Mutating a minibinder against carbon monoxide dehydrogenase subunit G

The target is carbon monoxide dehydrogenase subunit G from Nocardioides.

Target sequence: MPTSTYSFRDRWHVDAPPERVREVLVDVERYVEWWPQVVAVGYLGEGRGLVLCRSALPYTLQLVLTEVLNRPDVLEVGVDGDLEGTVRFELRPEGEGTRLDFAQDVVVPGLLGALSRVARPVLTWNHDRMMRGCVEGLAARLA

Starting binder sequence: EIEIVRSFKLIIKDKDGTTVAEIDNSDVKLRLIQGEGGKYTISVEEDEDGNVTIVTLTNENGKPVTFRPKKDYTIVVEQ

Co-folded model of the target and the binder:
């Protein structure tokens, strides 16, 4: 088994049509405008972006996102850097808004992965804070 | 501003001047962007308050890549 595997699943409602939600989520260069935990972004070309994330804990994740799927109903990126794996959003109409299904399956590579096992509840809490910022920021951006 | 360098570091600072991240040209992420080696042309754009809002890097044979910090944050370029 991978030393430090993290699987996150969540479901949210966003009060905007799926096409509008998709447009915000695919525009990684603008994440710094609405996602509080994103402190910097990079446009790398070739379907790749750099995202630097910092939540409540005093460390910053440096992640390279590579586009895997970009469909009206599914967005998926490969993740490299401080985490390795995938992140996926599924979008469905829900009322006049969108049901947003989130799935993240990542590992923390190397010796840092072993250390992360001891602090797993704190890291999970820190991740949940980051994603709450994402959803609330999305709602505000689309309002 | 345009500068030609071989070694550099991008330092992200929050609105209080605290460093929150560093990106080094020896970093695997930068190597994935431009490949290994070579010279970089670095240019920056600033807002009215002097905060760097865009950093553009071009390897001598590559396409430009750009970096943007969060509003009120800045990027310091060190060699």
């Amino acid at each position: 088994m991978p030393t430090s595997t993290y699987s996150f699943r969540d479901r949210w409602h966003v009060d905007a049509p799926p096409e509008r939600v998709r447009e915000v989520l695919v525009d990684v260069e603008r994440y710094v405008e609405w996602w509080p935990q994103v402190v910097a972004v990079g446009y790398l070309g070739e379907g790749r972006g750099l995202v630097l994330c910092r939540s409540a804990l005093p460390y910053t994740l440096q992640l390279v996102l590579t586009e895997v799927l970009n469909r009206p109903d599914v967005l998926e990126v490969g993740v490299d850097g401080d985490l390795e794996g995938t992140v996926r959003f599924e979008l469905r109409p829900e009322g006049e808004g969108t049901r947003l299904d989130f799935a993240q399956d990542v590992v923390v590579p190397g010796l840092l992965g072993a250390l992360s096992r001891v602090a797993r509840p704190v890291l999970t809490w820190n991740h949940d804070r980051m994603m709450r910022g994402c959803v609330e920021g999305l709602a505000a951006r689309l309002a | 501003e345009i500068e030609i360098v071989r070694s550099f570091k991008l330092i992200i600072k929050d609105k209080d001047g605290t460093t929150v991240a560093e990106i080094d040209n020896s970093d695997v992420k930068l190597r994935l962007i431009q490949g290994e080696g070579g010279k970089y042309t670095i240019s920056v754009e600033e807002d009215e308050d002097g905060n760097v809002t865009i950093v553009t890097l071009t390897n001598e044979n590559g396409k430009p890549v750009t970096f943007r910090p969060k509003k009120d944050y800045t990027i310091v370029v060190e060699q």

Every structure here is a computed model, and every effect on binding is a prediction rather than a measurement.

1. With the starting binder as the current lead, what does Val65Ala do in its sixth strand? Prediction: computed binding stays about level. Val65 only grazes the target's Tyr43 and Leu44, and the smaller alanine rests against Leu44. Valine's extra bulk seems to add little here, and the mutation is not kept.

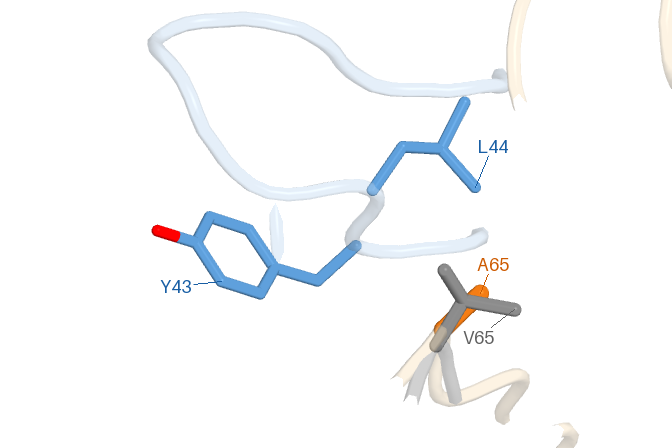
Val65Ala, with the old side chain in gray, the new one in orange, and target residues Tyr43 and Leu44 in blue. Here and below, any dashes link polar atoms that lie close in one sampled model; a bond that most other predictions lack is treated as absent in the text.

2. How does Ile23Leu, in the binder's third strand, affect the complex? Prediction: the mutant scores about the same as the current lead. Isoleucine contacts the target's Leu52, while leucine also reaches Leu50 and Gln62. Nearby contacts shift, with binder Lys29 leaving Gln62, so gains and losses may cancel. Ile23 stays.

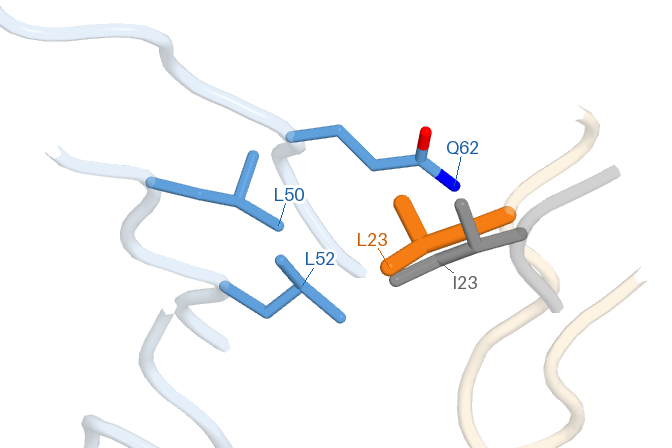
Ile23Leu beside target residues Leu50, Leu52 and Gln62.

3. What happens with Lys29Asn + Ile33Leu in the binder's helix? Prediction: the pair is expected to enhance affinity, and this mutant becomes the current lead. Lys29 lies across the target's Leu50, Gln62, Val64 and Gly81, whereas the shorter asparagine sits against Gln62 and hydrogen bonds to it. Ile33 meets only the target's Leu44, but leucine also covers Arg48, Gly49, Leu50 and Val64. Binder Glu22 loses its backbone hydrogen bond to Gln62. Fuller coverage of a largely nonpolar patch and the new polar contact could both help, though neither mutation is tested alone.

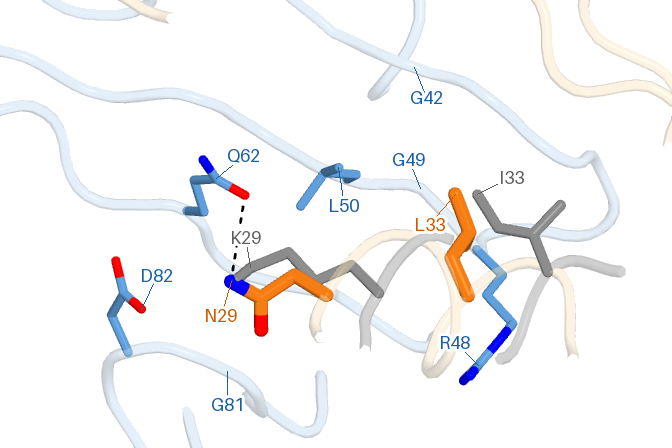
Lys29Asn + Ile33Leu among target residues including Arg48, Gly49, Leu50 and Gln62.

4. What follows from Pro69Val in the binder's sixth strand? Prediction: computed binding goes down sharply, so Pro69 stays. Proline merely brushes the target's Val32, Val39 and Ala40. Valine settles against Ala40, but elsewhere binder Asn29 loses target Gln62, binder Val20 leaves target Val39, and binder Asp47 approaches the like-charged target Glu33. Such scattered changes suggest that proline's rigid ring helps set how the whole binder sits.

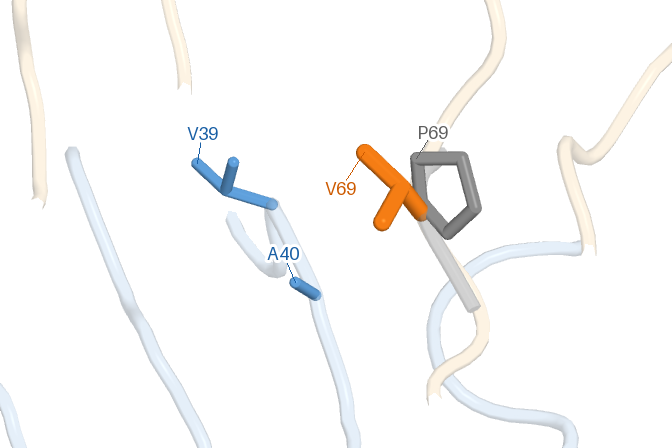
Pro69Val next to target residues Val39 and Ala40.

5. How does the binder respond to Leu30Val in its helix? Prediction: the mutation is predicted to destabilize the complex and is dropped. Leu30 lightly touches the target's Leu50, while valine makes no lasting contact. Binder Asn29 and Leu32 lose their contacts with target Gln62 and Val64 respectively, although binder Glu22 regains its bond to Gln62. Valine branches close to the backbone and suits helices less well, which may unsettle its neighbors.

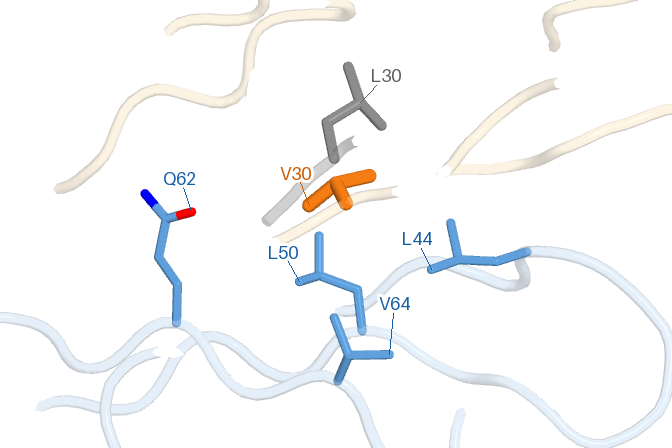
Leu30Val with target residues Leu44, Leu50, Gln62 and Val64.

6. What is the effect of Lys70Leu, in the loop after the binder's sixth strand? Prediction: expected affinity is essentially unchanged. Leucine gives up lysine's hydrogen bond to the backbone of target Pro36 and lies against Val32, Pro36 and Val39. Both residues pair backbone to backbone with target Val39, which may matter more than the side chain. Lys70 is retained.

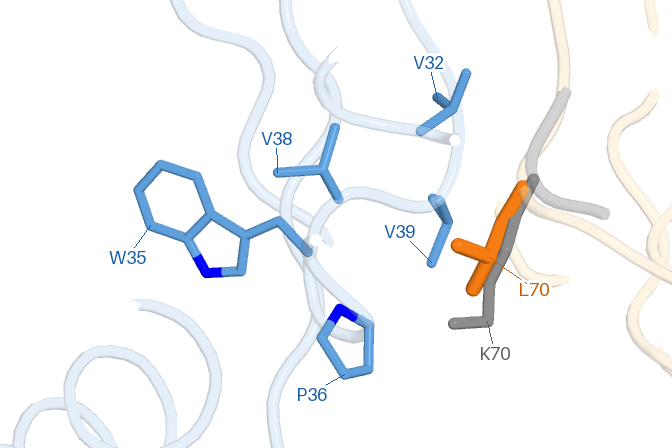
Lys70Leu near target residues Val32, Trp35, Pro36, Val38 and Val39.

7. Does Val20Leu, in the binder's third strand, move computed binding up, down or neither? Prediction: it holds steady. Either side chain contacts the target's Val39 and Arg54, and the backbone hydrogen bond to target Thr60 persists. The longer leucine finds no new partner, and the current lead keeps valine.

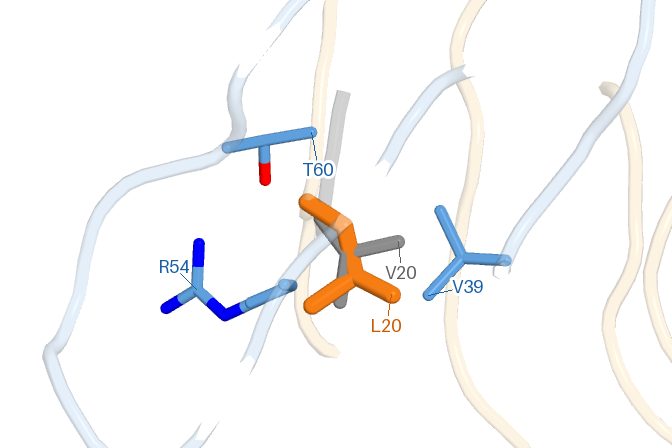
Val20Leu with target residues Val39, Arg54 and Thr60.

8. What does Arg68His do in the binder's sixth strand? Prediction: the mutant scores on a par with the current lead and is not adopted. Arginine forms a salt bridge with the target's Glu29 but also sits near its positively charged Arg30. Histidine hydrogen bonds to Glu29 and preserves the backbone pairing with target Val41. Giving up an attraction and a repulsion together may leave little net change.

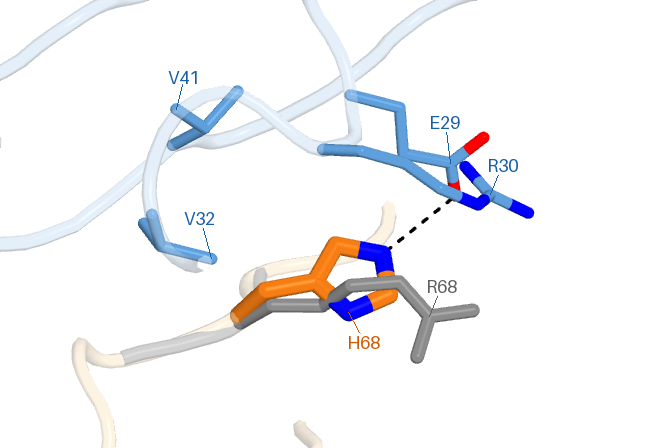
Arg68His beside target residues Glu29, Arg30, Val32 and Val41.

9. What comes of Ser7Glu, which adds a negative charge to a binder loop? Prediction: computed binding is much the same. Neither serine nor glutamate makes a persistent contact with the target, so the charge probably has little to act on. Ser7 remains.

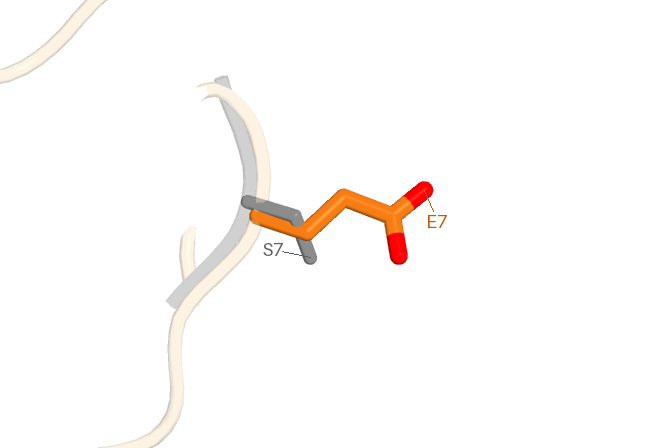
Ser7Glu, with no target residue close enough to be drawn.

10. How does Asn29Lys + Pro64Val, in the binder's helix and sixth strand, compare with the current lead? Prediction: it scores below the lead and is set aside. Lysine trades the hydrogen bond to target Gln62 for a salt bridge with target Asp82, while position 64 stays at the fringe near target Tyr43. Binder Leu32 loses its hold on target Arg48 and Val64, and binder Leu33 leaves target Leu44. The salt bridge may not repay a loosened helix, but the two mutations cannot be judged separately.

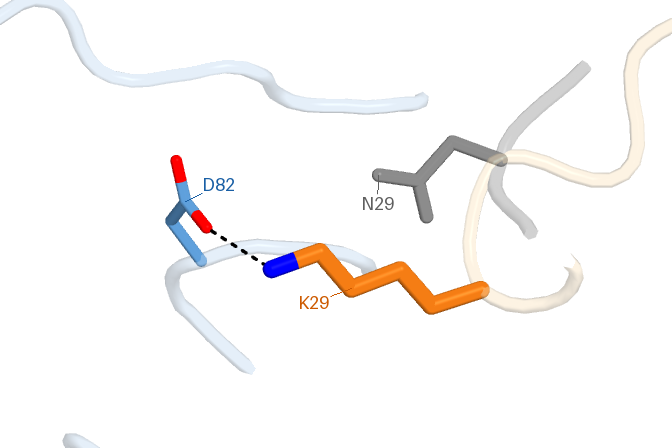
Asn29Lys and target Asp82, with the old binder laid onto the new pose.

11. What happens when the binder's sixth strand carries Phe67Leu + Pro69Phe? Prediction: the pair is expected to reduce affinity greatly, and neither mutation is kept. The ring of Phe67 lies on the target's Gly42 and Leu50, which leucine only skims. Phe69 contacts target Ala40, while binder Val20 loses target Val39 and the helix loses contacts with target Arg48. Losing the proline may be costly again, as with Pro69Val, and the smaller residue at 67 may add to the cost.

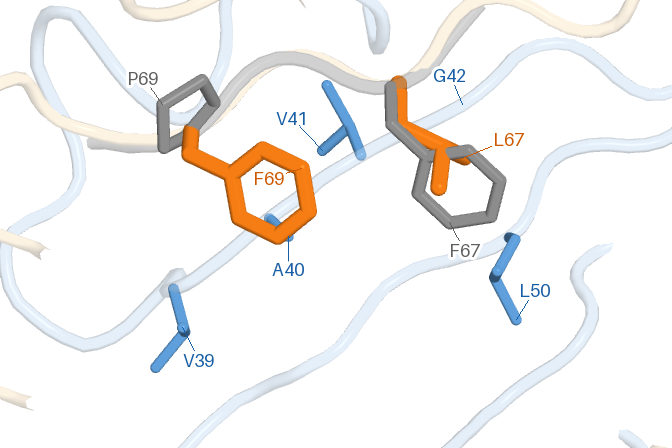
Phe67Leu + Pro69Phe with target residues Val39, Ala40, Val41, Gly42 and Leu50.

12. What does Leu32Met + Leu33Ile do in the binder's helix? Prediction: the modeled complex is about as stable as before, and both leucines stay. Methionine keeps the backbone hydrogen bond to target Arg48 and the contact with Val64, and also reaches Asp80. Isoleucine covers less of the target, retaining Arg48 and Val64, while binder Asp27 gains a hydrogen bond to target Gln62. These changes may offset each other, so Leu33 does not appear indispensable.

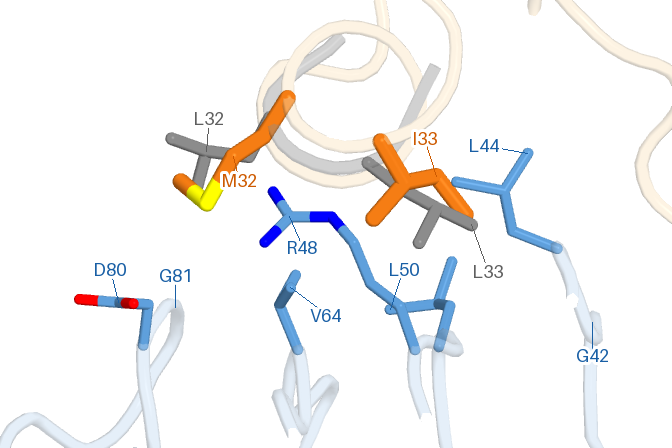
Leu32Met + Leu33Ile among target residues including Leu44, Arg48, Leu50, Val64 and Asp80.

13. How does Val20Ile + Ile23Gln fare in the binder's third strand? Prediction: computed binding goes down, and the current lead stands. Ile20 reproduces valine's contacts. Gln23 hydrogen bonds to target Gln62 but abandons the nonpolar contact with target Leu52, and binder Leu32 slips off target Val64. Since leucine is tolerated at both 20 and 23, the polar glutamine is the likelier cause, though it is not tested alone.

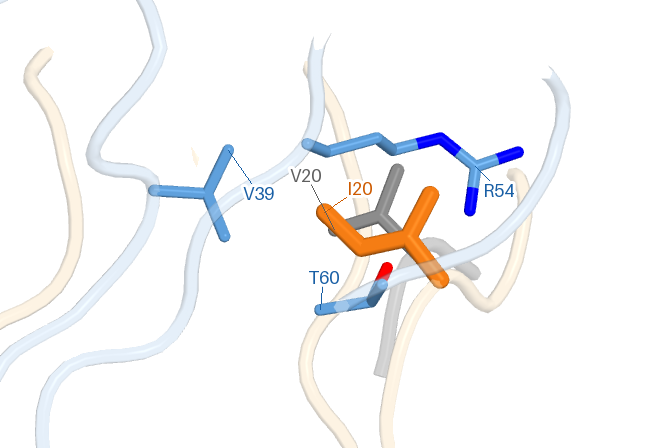
Val20Ile beside target residues Val39, Arg54 and Thr60.

14. What is the effect of Leu32Glu in the binder's helix? Prediction: it is predicted to destabilize the complex severely and is discarded. Glutamate forms a salt bridge with target Arg48, replacing leucine's backbone hydrogen bond to that residue and its contact with target Val64. Binder Leu33 also leaves target Arg48 and Gly49, and binder Asn29 no longer rests against target Gln62. The charge pair apparently cannot make up for a helix that fits the surface less closely.

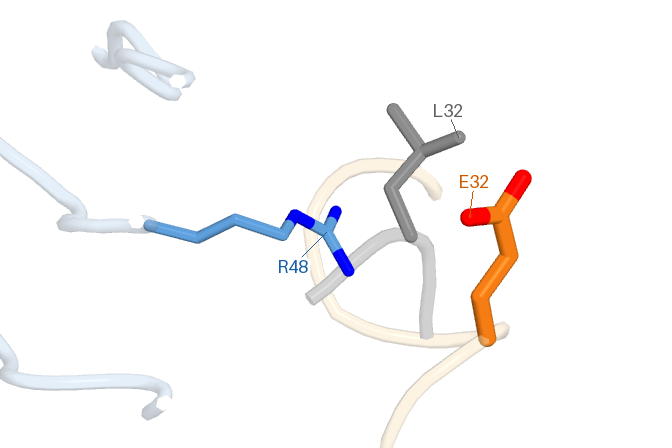
Leu32Glu and target Arg48, with the old binder superimposed on the new pose.

15. Where does Asn29Tyr + Phe67Leu, in the binder's helix and sixth strand, rank? Prediction: it scores far below the current lead and is not carried forward. Tyrosine still hydrogen bonds to target Gln62 and adds contacts with Leu50 and Val64, but binder Leu32 loses target Arg48 and Val64. Leu67 again only brushes the target's Gly42 and Leu50. Crowding by tyrosine, a gap left by the missing phenylalanine ring, or both could be responsible.

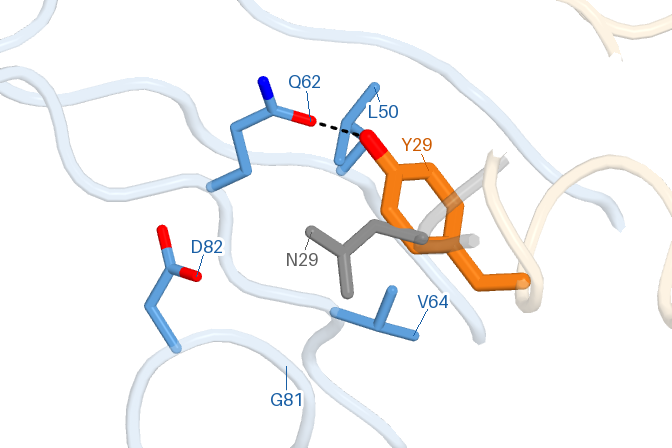
Asn29Tyr with target residues Leu50, Gln62, Val64, Gly81 and Asp82.

16. What follows when Arg68Tyr adds an aromatic ring to the binder's sixth strand? Prediction: no clear change in affinity is expected, and Arg68 stays. Like histidine, tyrosine replaces the salt bridge to target Glu29 with a hydrogen bond and avoids the like charge near target Arg30. Every residue tried here contacts Glu29 and pairs with the backbone of target Val41, which may explain the tolerance.

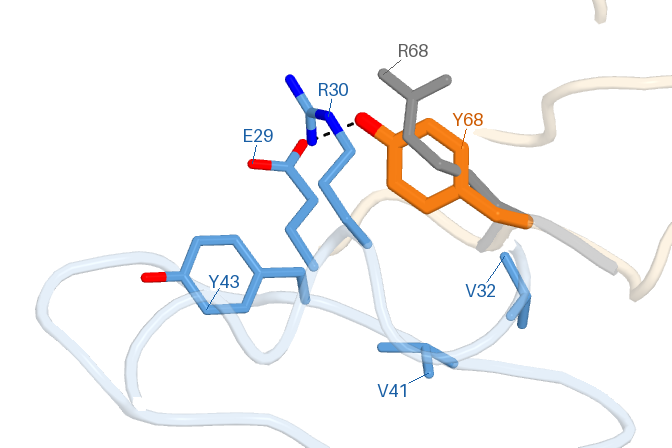
Arg68Tyr near target residues Glu29, Arg30, Val32, Val41 and Tyr43.

17. How does Pro64Thr, in the binder's sixth strand, affect the complex? Prediction: computed binding goes up, and the mutant becomes the current lead. Threonine, like proline, only grazes the target's Tyr43 and Leu44, and a salt bridge between binder Lys63 and target Glu46 disappears. The contacts do not explain the gain. Threonine may suit the strand better, but valine also favors strands and scores below the lead when combined with Asn29Lys, so that idea remains tentative.

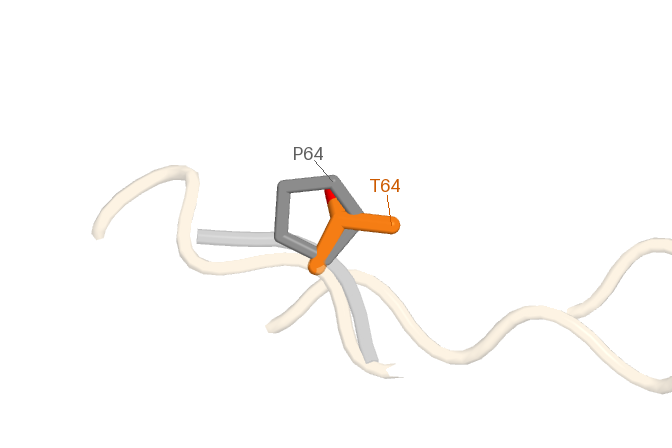
Pro64Thr, with no target residue near enough to be drawn.

The best design overall carries Lys29Asn + Ile33Leu + Pro64Thr, and its predicted binding is far better than that of the starting binder.

Final binder sequence: EIEIVRSFKLIIKDKDGTTVAEIDNSDVNLRLLQGEGGKYTISVEEDEDGNVTIVTLTNENGKTVTFRPKKDYTIVVEQ

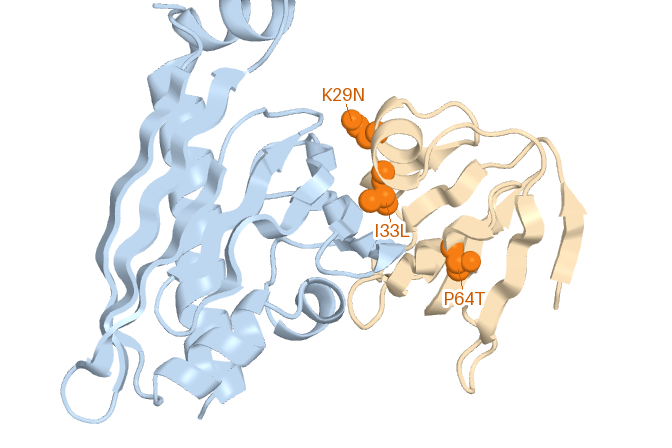
The final complex, with the target in pale blue, the binder in pale orange, and the side chains changed by Lys29Asn + Ile33Leu + Pro64Thr as orange spheres.

The predictions favor a binder that pairs with an exposed target strand, joining the backbones of binder positions 66, 68 and 70 to target Tyr43, Val41 and Val39. The side chains at 68 and 70 tolerate the substitutions tried, all of which preserve that pairing. Binder position 69 prefers proline, and 64 does best with threonine. Phenylalanine at 67 covers target Gly42 and Leu50 and looks worth keeping, although its replacement is tested only alongside other mutations.

In the binder's helix, the favored combination is asparagine at 29, which hydrogen bonds to target Gln62 and Asp82 in the final model, with leucine at 30 and nonpolar residues at 32 and 33 over the target's Leu44, Leu50 and Val64. Aliphatic side chains also suit binder position 20, against target Val39 and Arg54, and position 23, against target Leu52.

The models argue against trading these nonpolar contacts for a salt bridge or hydrogen bond, most clearly with glutamate at binder position 32. They also caution against treating light contact as freedom to mutate: binder Leu30 and Pro69 hardly meet the target, yet valine at either position lowers computed binding.